# Designing a minibinder against RsfS

The target is RsfS from Alphaproteobacteria, a ribosomal silencing factor that keeps the two ribosomal subunits from joining. The site spans strands, helices and loops, mixing aromatic and aliphatic side chains with several acidic ones.

Target sequence: MIDVVLDSLDDAKAENTVAIDITGKSSLSDHMVVTSGRSHRHVGAVADQLMRALKDEGYGSPRVEGLPHCDWVLVDGGDVIVHIFRPEVREFYNIEKMWQAEFSDNPN

Starting binder sequence: QKPLSAKQIKEKAKILVNWIRKLDDLLKEIEKEKDGAEAERYKSIARNLIKVILIFSEVLLKAIKEYLNQ

The two are predicted to dock like this:
């Protein structure tokens, strides 16, 4: 699933994609992916393309929250949860901050 | 790997508290908003933030339990 997600986001030209492996840390998901779209329309297009890619690969229809507003779209694929933000909304909530160095093996 | 220190747990807990404050702000905006479409926009953001809080709380609570058992 994660490879399909990352390929779809790259193809849709999503910006500043971060993938965080939470396997074994949460019972709810294995990966959290955070990315950005340049505009509300781009966020919506990234989300739509991702939903199609997951369905085409046989993962079924993901749960989606945040359409049609596109400030923050959450695509819940189960094993992978994808957050697609407008940049200013991403900065305000900064949901990736929790996974910084203290949960990482990289001391430098 | 290694358990979090008390200081690290406190720092992570402050981030969680900040998200709960942002959720409270969203609930206040929903109460004030008379336009149904704009209220639904805030509700959508709030649902996403709840999902983040749930996942992180699970991870943090496990780390706190490990700290308390050392």
């Amino acid at each position: 699933m994660i490879d399909v997600v990352l390929d779809s986001l790259d193809d849709a030209k999503a910006e500043n994609t971060v993938a965080i492996d939470i396997t074994g840390k949460s019972s709810l998901s294995d990966h959290m992916v955070v990315t950005s779209g340049r505009s509300h329309r781009h966020v919506g297009a990234v989300a739509d393309q991702l939903m199609r890619a997951l369905k085409d690969e046989g993962y079924g229809s993901p749960r989606v929250e945040g359409l049609p507003h596109c400030d923050w779209v959450l695509v819940d694929g189960g094993d992978v949860i994808v957050h697609i933000f407008r940049p200013e909304v991403r900065e305000f909530y900064n949901i990736e901050k929790m996974w910084q160095a203290e949960f990482s093996d990289n001391p430098n | 790997q290694k358990p979090l220190s008390a200081k690290q747990i406190k720092e992570k807990a402050k981030i969680l508290v900040n998200w709960i404050r942002k959720l409270d702000d969203l609930l206040k905006e929903i109460e004030k908003e008379k336009d149904g479409a704009e209220a639904e926009r805030y509700k959508s953001i709030a649902r996403n933030l709840i999902k983040v809080i749930l996942i992180f709380s699970e991870v943090l609570l496990k780390a706190i339990k490990e700290y308390l058992n050392q």

The 70-residue binder meets the site mainly through two helices. The first lies along the target's helical stretch from Phe92 to Phe103, while the second runs from target His69 across the strands to the loop around target Ser26. All structures and binding effects here, however believable, are computed rather than measured. Each round mutates the baseline, the best binder so far.

Round 1. Gln1Arg, Arg47Met and Asn48Gln together rank far lower than the starting design. On the second helix, methionine gives up the salt bridge to target Glu65. Binder Asn48 touches target Glu65, Trp72 and Leu74 and hydrogen-bonds to the Trp72 backbone, whereas the longer glutamine only rests against Trp72. Either loss could matter.

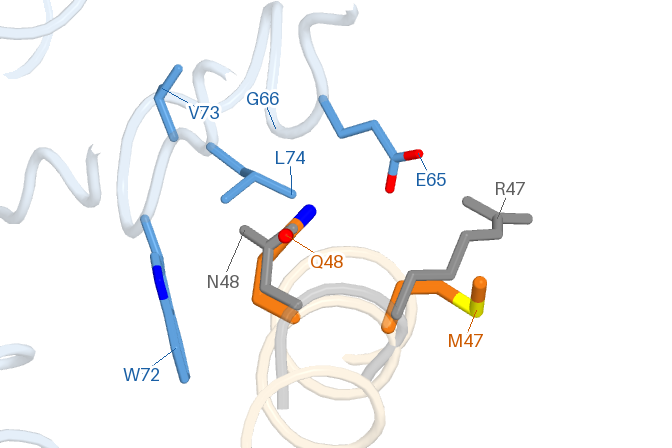
Asn48Gln and Arg47Met, with old side chains in gray, new ones in orange, and target residues including Glu65 and Trp72 in blue. Here and below, any dashes link polar atoms that lie close in one sampled model; some don't hold up in repeat predictions, and the text doesn't count them.

Round 2. Leu16Met, Arg47Leu and Lys51Gly are expected to hurt. Leucine still reaches target Glu65 but cannot pair with its charge, and glycine loses both the contact with target Leu74 and the salt bridge to target Asp76. Binder position 16 stays off the interface, so the second-helix mutations are the likelier cause.

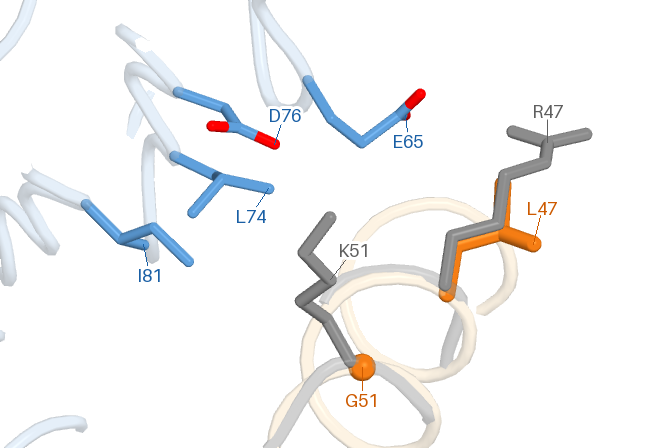
Lys51Gly and Arg47Leu beside target Glu65, Leu74 and Asp76.

Round 3. Gln8Met, Glu11Arg and Ser44His leave the ranking about level. Histidine keeps serine's hydrogen bond to target Glu65 and trades the bond to the target's Gly66 backbone for broader packing. On the first helix, both a contact and a possible charge repulsion with target Glu102 disappear. These effects may cancel, and the baseline stays.

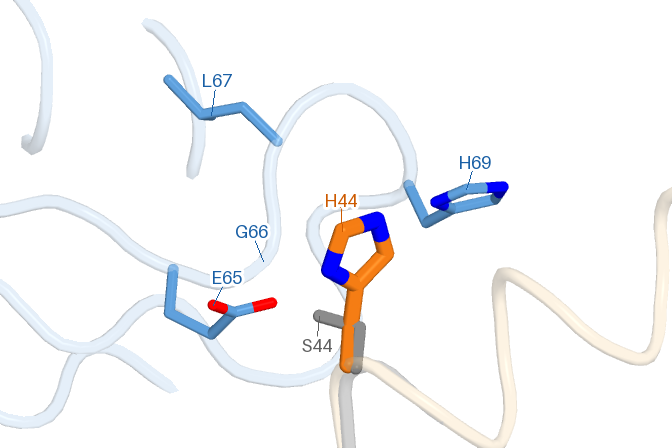
Ser44His with target Glu65, Gly66 and His69.

Round 4. With Glu40Arg, Lys51Gly and Phe56Arg, the design is far inferior by the score. Glycine again abandons target Leu74 and Asp76, while binder position 40 remains peripheral. Binder Arg56 hydrogen-bonds to the backbone of target Ile95, but it brings a charge against the nonpolar target residues Met98 and Trp99, which is probably costly.

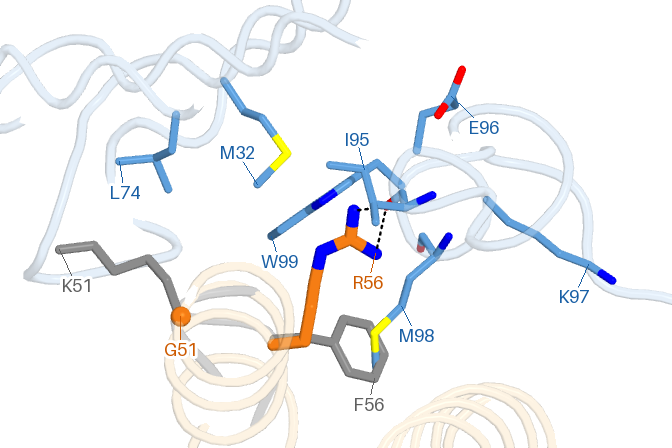
Phe56Arg and Lys51Gly with target Leu74, Ile95, Met98 and Trp99.

Round 5. Glu11Asp, Glu40Leu and Lys51Ile make little difference to the score. The first two sit at the margins of the interface. Isoleucine loses the salt bridge to target Asp76 but, unlike glycine, still covers target Leu74, suggesting that packing matters more than charge here.

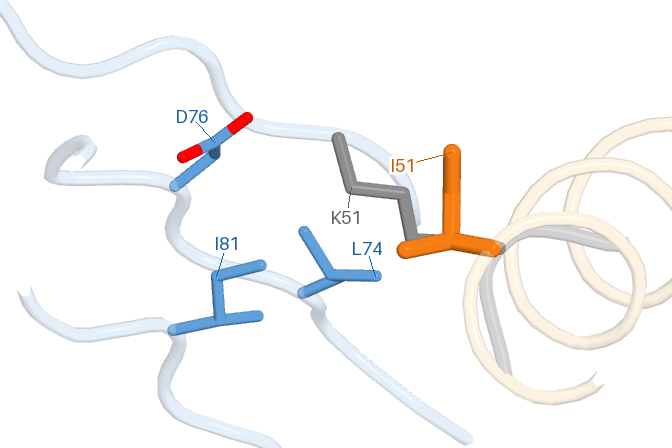
Lys51Ile near target Leu74, Asp76 and Ile81.

Round 6. Asn48Trp, Ile55Tyr and Val59Tyr rank far below the baseline. The original side chains line the second helix, facing target Trp72, Leu28 and Trp99, among others. Three larger rings may overcrowd that face, but the binder cannot be placed reliably, so no new contacts are available to confirm this.

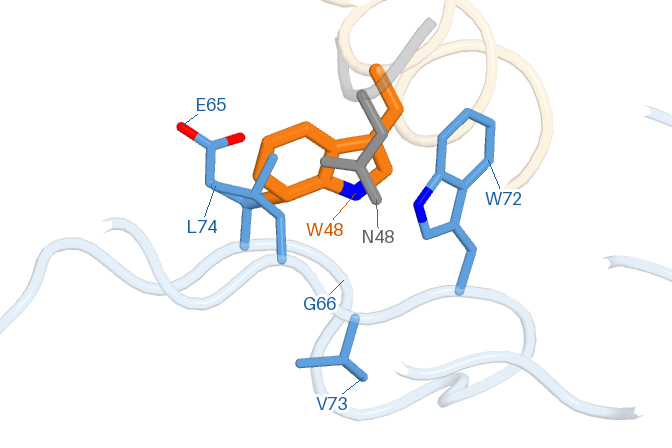
Asn48Trp with target Glu65, Trp72 and Leu74.

Round 7. Leu4Phe, Lys51Met and Lys62Asn are expected to be roughly neutral. Methionine lies against target Leu74 and Ile81, another sign that a nonpolar chain can stand in for lysine. In the binder's opening loop, phenylalanine loses leucine's contacts with target Glu102 and Phe103, while binder position 62 still only grazes the target.

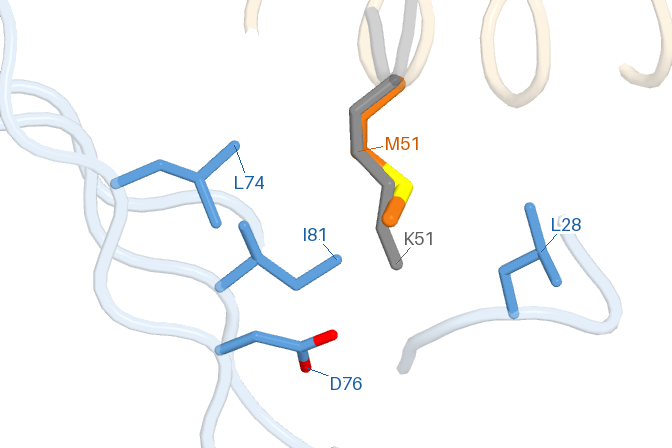
Lys51Met among target Leu28, Leu74, Asp76 and Ile81.

Round 8. Leu4His, Arg47Gly and Asn48Trp are expected to hurt badly. Tryptophan finds a hydrogen bond to target Glu65 but lacks asparagine's bond to the backbone of target Trp72. Glycine removes the neighboring salt bridge and histidine makes no lasting contact, so the blame cannot be assigned to one mutation.

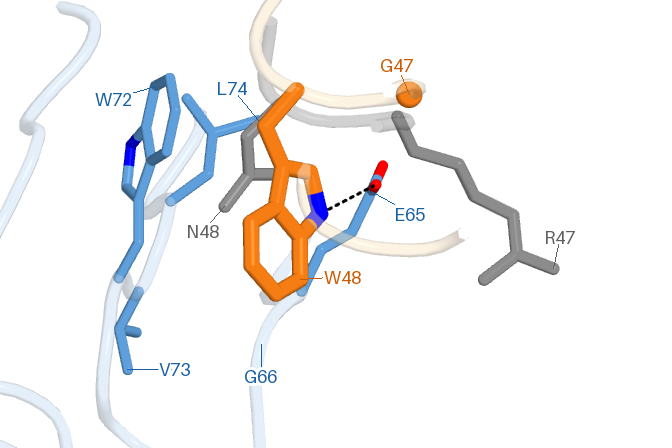
Asn48Trp and Arg47Gly beside target Glu65, Gly66 and Trp72.

Round 9. Lys12Gln, Ile15Leu and Ile45Tyr rank alongside the baseline. Glutamine drops the salt bridge to target Glu102, and leucine shifts from target Met98 to Lys97. Tyrosine preserves the contacts with target Trp72 and Tyr93 and adds a hydrogen bond to target Asp71, perhaps offsetting the first helix's losses.

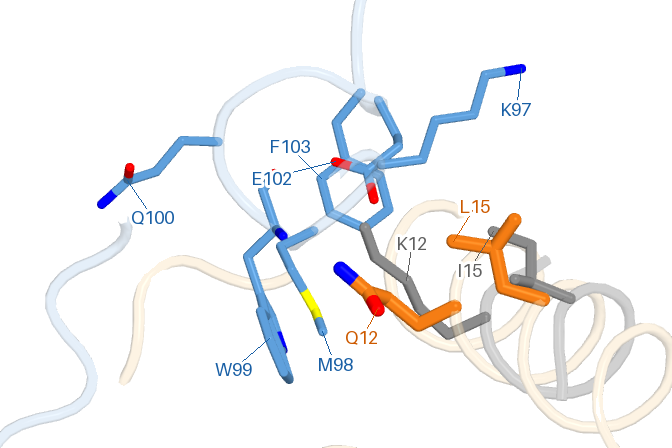
Lys12Gln and Ile15Leu with target Lys97, Met98 and Glu102.

Round 10. After Leu16Met, Arg41Tyr and Leu54Glu, the score is essentially unchanged. Tyrosine stays against target His69 and replaces the salt bridge to target Asp71 with a hydrogen bond, apparently an acceptable exchange. Binder Glu54 leans on target Leu28, and the methionine only brushes target Met98.

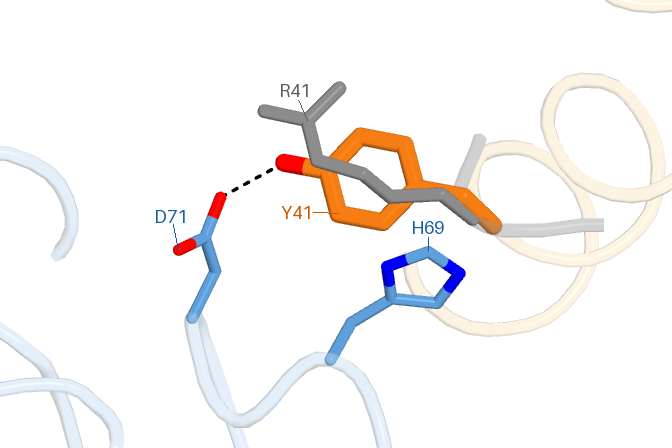
Arg41Tyr next to target His69 and Asp71.

Round 11. The combination of Leu4Gly, Asn48Leu and Lys51His is inferior by the score. Binder Leu48 keeps asparagine's packing partners, but its side chain cannot hydrogen-bond to the backbone of target Trp72, hinting that shape alone is insufficient. Histidine also loses the salt bridge to target Asp76, and glycine lets go of target Glu102 and Phe103.

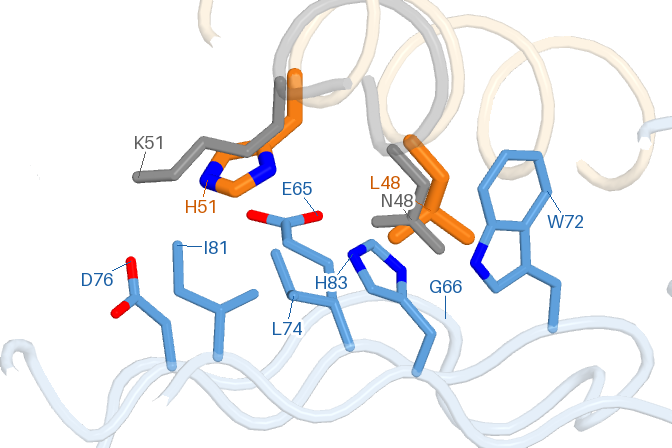
Asn48Leu and Lys51His with target Trp72, Leu74 and Asp76.

Round 12. Lys12Met, Ile15Trp and Ala37Tyr rank higher, and all three enter the baseline. Where isoleucine reaches only target Met98, tryptophan spreads across Asn94, Lys97 and Met98. Methionine exchanges lysine's polar bonds for packing against the same Met98, and tyrosine settles on target His69. Broader coverage plausibly explains the gain, though no mutation is tested alone.

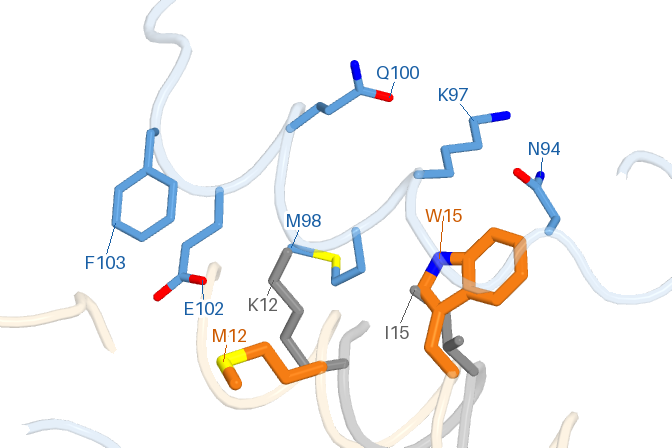
Lys12Met and Ile15Trp with target Asn94, Lys97 and Met98.

Round 13. Leu4Tyr, Ile55Val and Lys62Phe roughly tie with the new baseline and are not kept. The smaller valine still reaches target Leu28. Tyrosine hydrogen-bonds to target Lys25 and phenylalanine lies along target Gly24 and Lys25, but lost packing at target Ser26, Ser27 and Met98 may balance these additions.

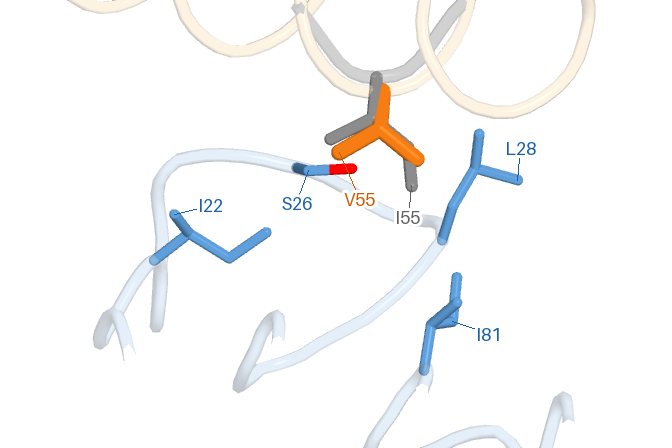
Ile55Val near target Ile22, Ser26 and Leu28.

Round 14. Glu40His, Leu49Met and Phe56Leu rank lower. Histidine gains a hydrogen bond to target His69, and methionine retains target Trp72 and Tyr93. Binder Leu56, however, touches target Trp99 without reaching Met98, and several first-helix contacts rearrange. The contacts do not single out a cause.

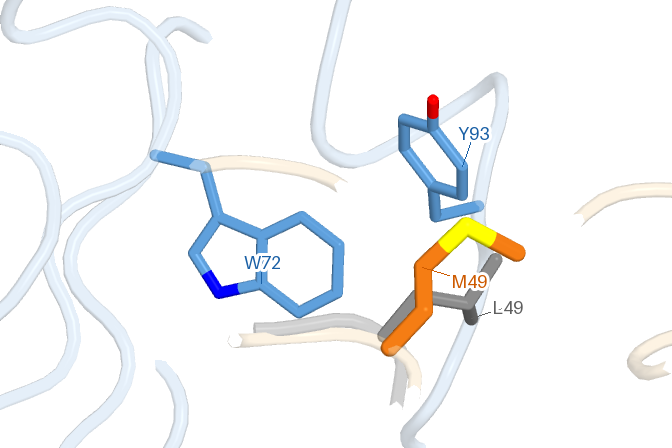
Leu49Met against target Trp72 and Tyr93.

Round 15. Lys2Ala, Ser44His and Ile55Tyr give a design that is inferior by the score. Histidine adds packing around target Gly66, and tyrosine reaches target Ile81 as well as Leu28, so the contacts offer no clear explanation. Binder position 2 is off the interface and Ser44His appears tolerated in round 3, leaving tyrosine's bulk as a suspect.

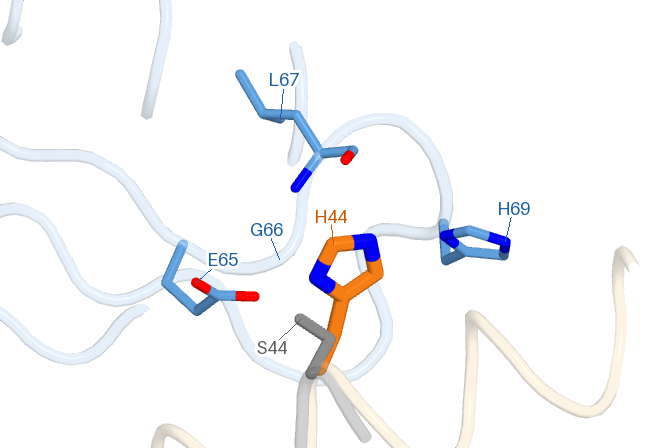
Ser44His beside target Glu65, Gly66, Leu67 and His69.

Round 16. Trp19Asn, Phe56Ile and Lys62Phe are expected to help, and they join the baseline. Isoleucine holds both target Met98 and Trp99, and phenylalanine rests on target Lys25. Asparagine largely withdraws from target Tyr93 and Ile95, which binder Trp15 now engages, while the binder's opening loop gains hydrogen bonds to target Asp21, Lys25 and Phe103. The benefit may come from this wider rearrangement.

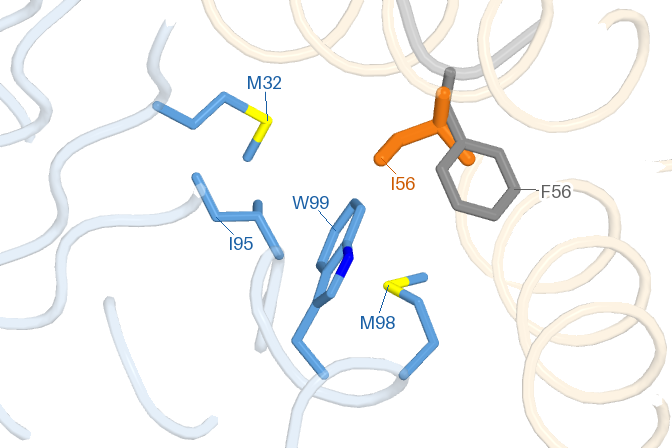
Phe56Ile among target Met32, Ile95, Met98 and Trp99.

The best design comes from round 16 and ranks far higher than the start. It carries Lys12Met, Ile15Trp, Trp19Asn, Ala37Tyr, Phe56Ile and Lys62Phe.

Final binder sequence: QKPLSAKQIKEMAKWLVNNIRKLDDLLKEIEKEKDGYEAERYKSIARNLIKVILIISEVLLFAIKEYLNQ

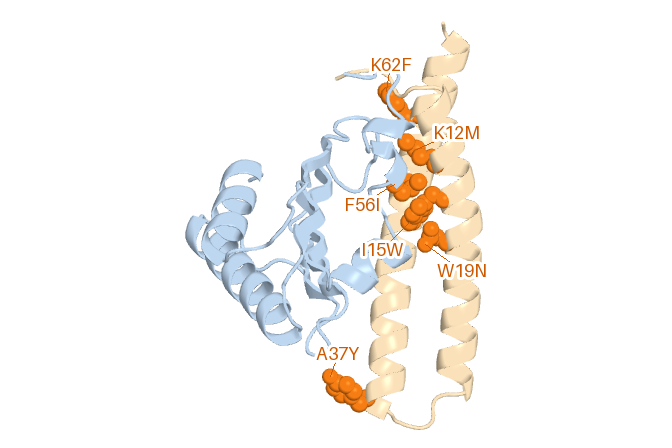
The final complex, with the target in pale blue, the binder in pale orange and side chains that differ from the start as orange spheres.

Against this target, the predictions favor a second helix with a polar center: binder Asn48 bonded to the backbone of target Trp72, and binder Arg47 paired with target Glu65. Every design that replaces either ranks lower, though always with other mutations present. Around them, binder Ile45, Leu49 and Val52 provide nonpolar cover for target Trp72, Tyr93 and Ile95, while binder positions 41 and 44 suit hydrogen-bond donors facing target Asp71 and Glu65. Binder position 51 accepts lysine, isoleucine or methionine against target Leu74.

The predictions also favor surrounding target Met98 with hydrophobic side chains, here binder Met12, Trp15 and Ile56, with aromatics at binder positions 37 and 62 meeting the target's loops. With the caveat that these mutations are all judged in groups, they argue against glycine at binder position 51, tyrosine at 55, arginine and perhaps leucine at 56, and several new bulky rings along the middle of the second helix.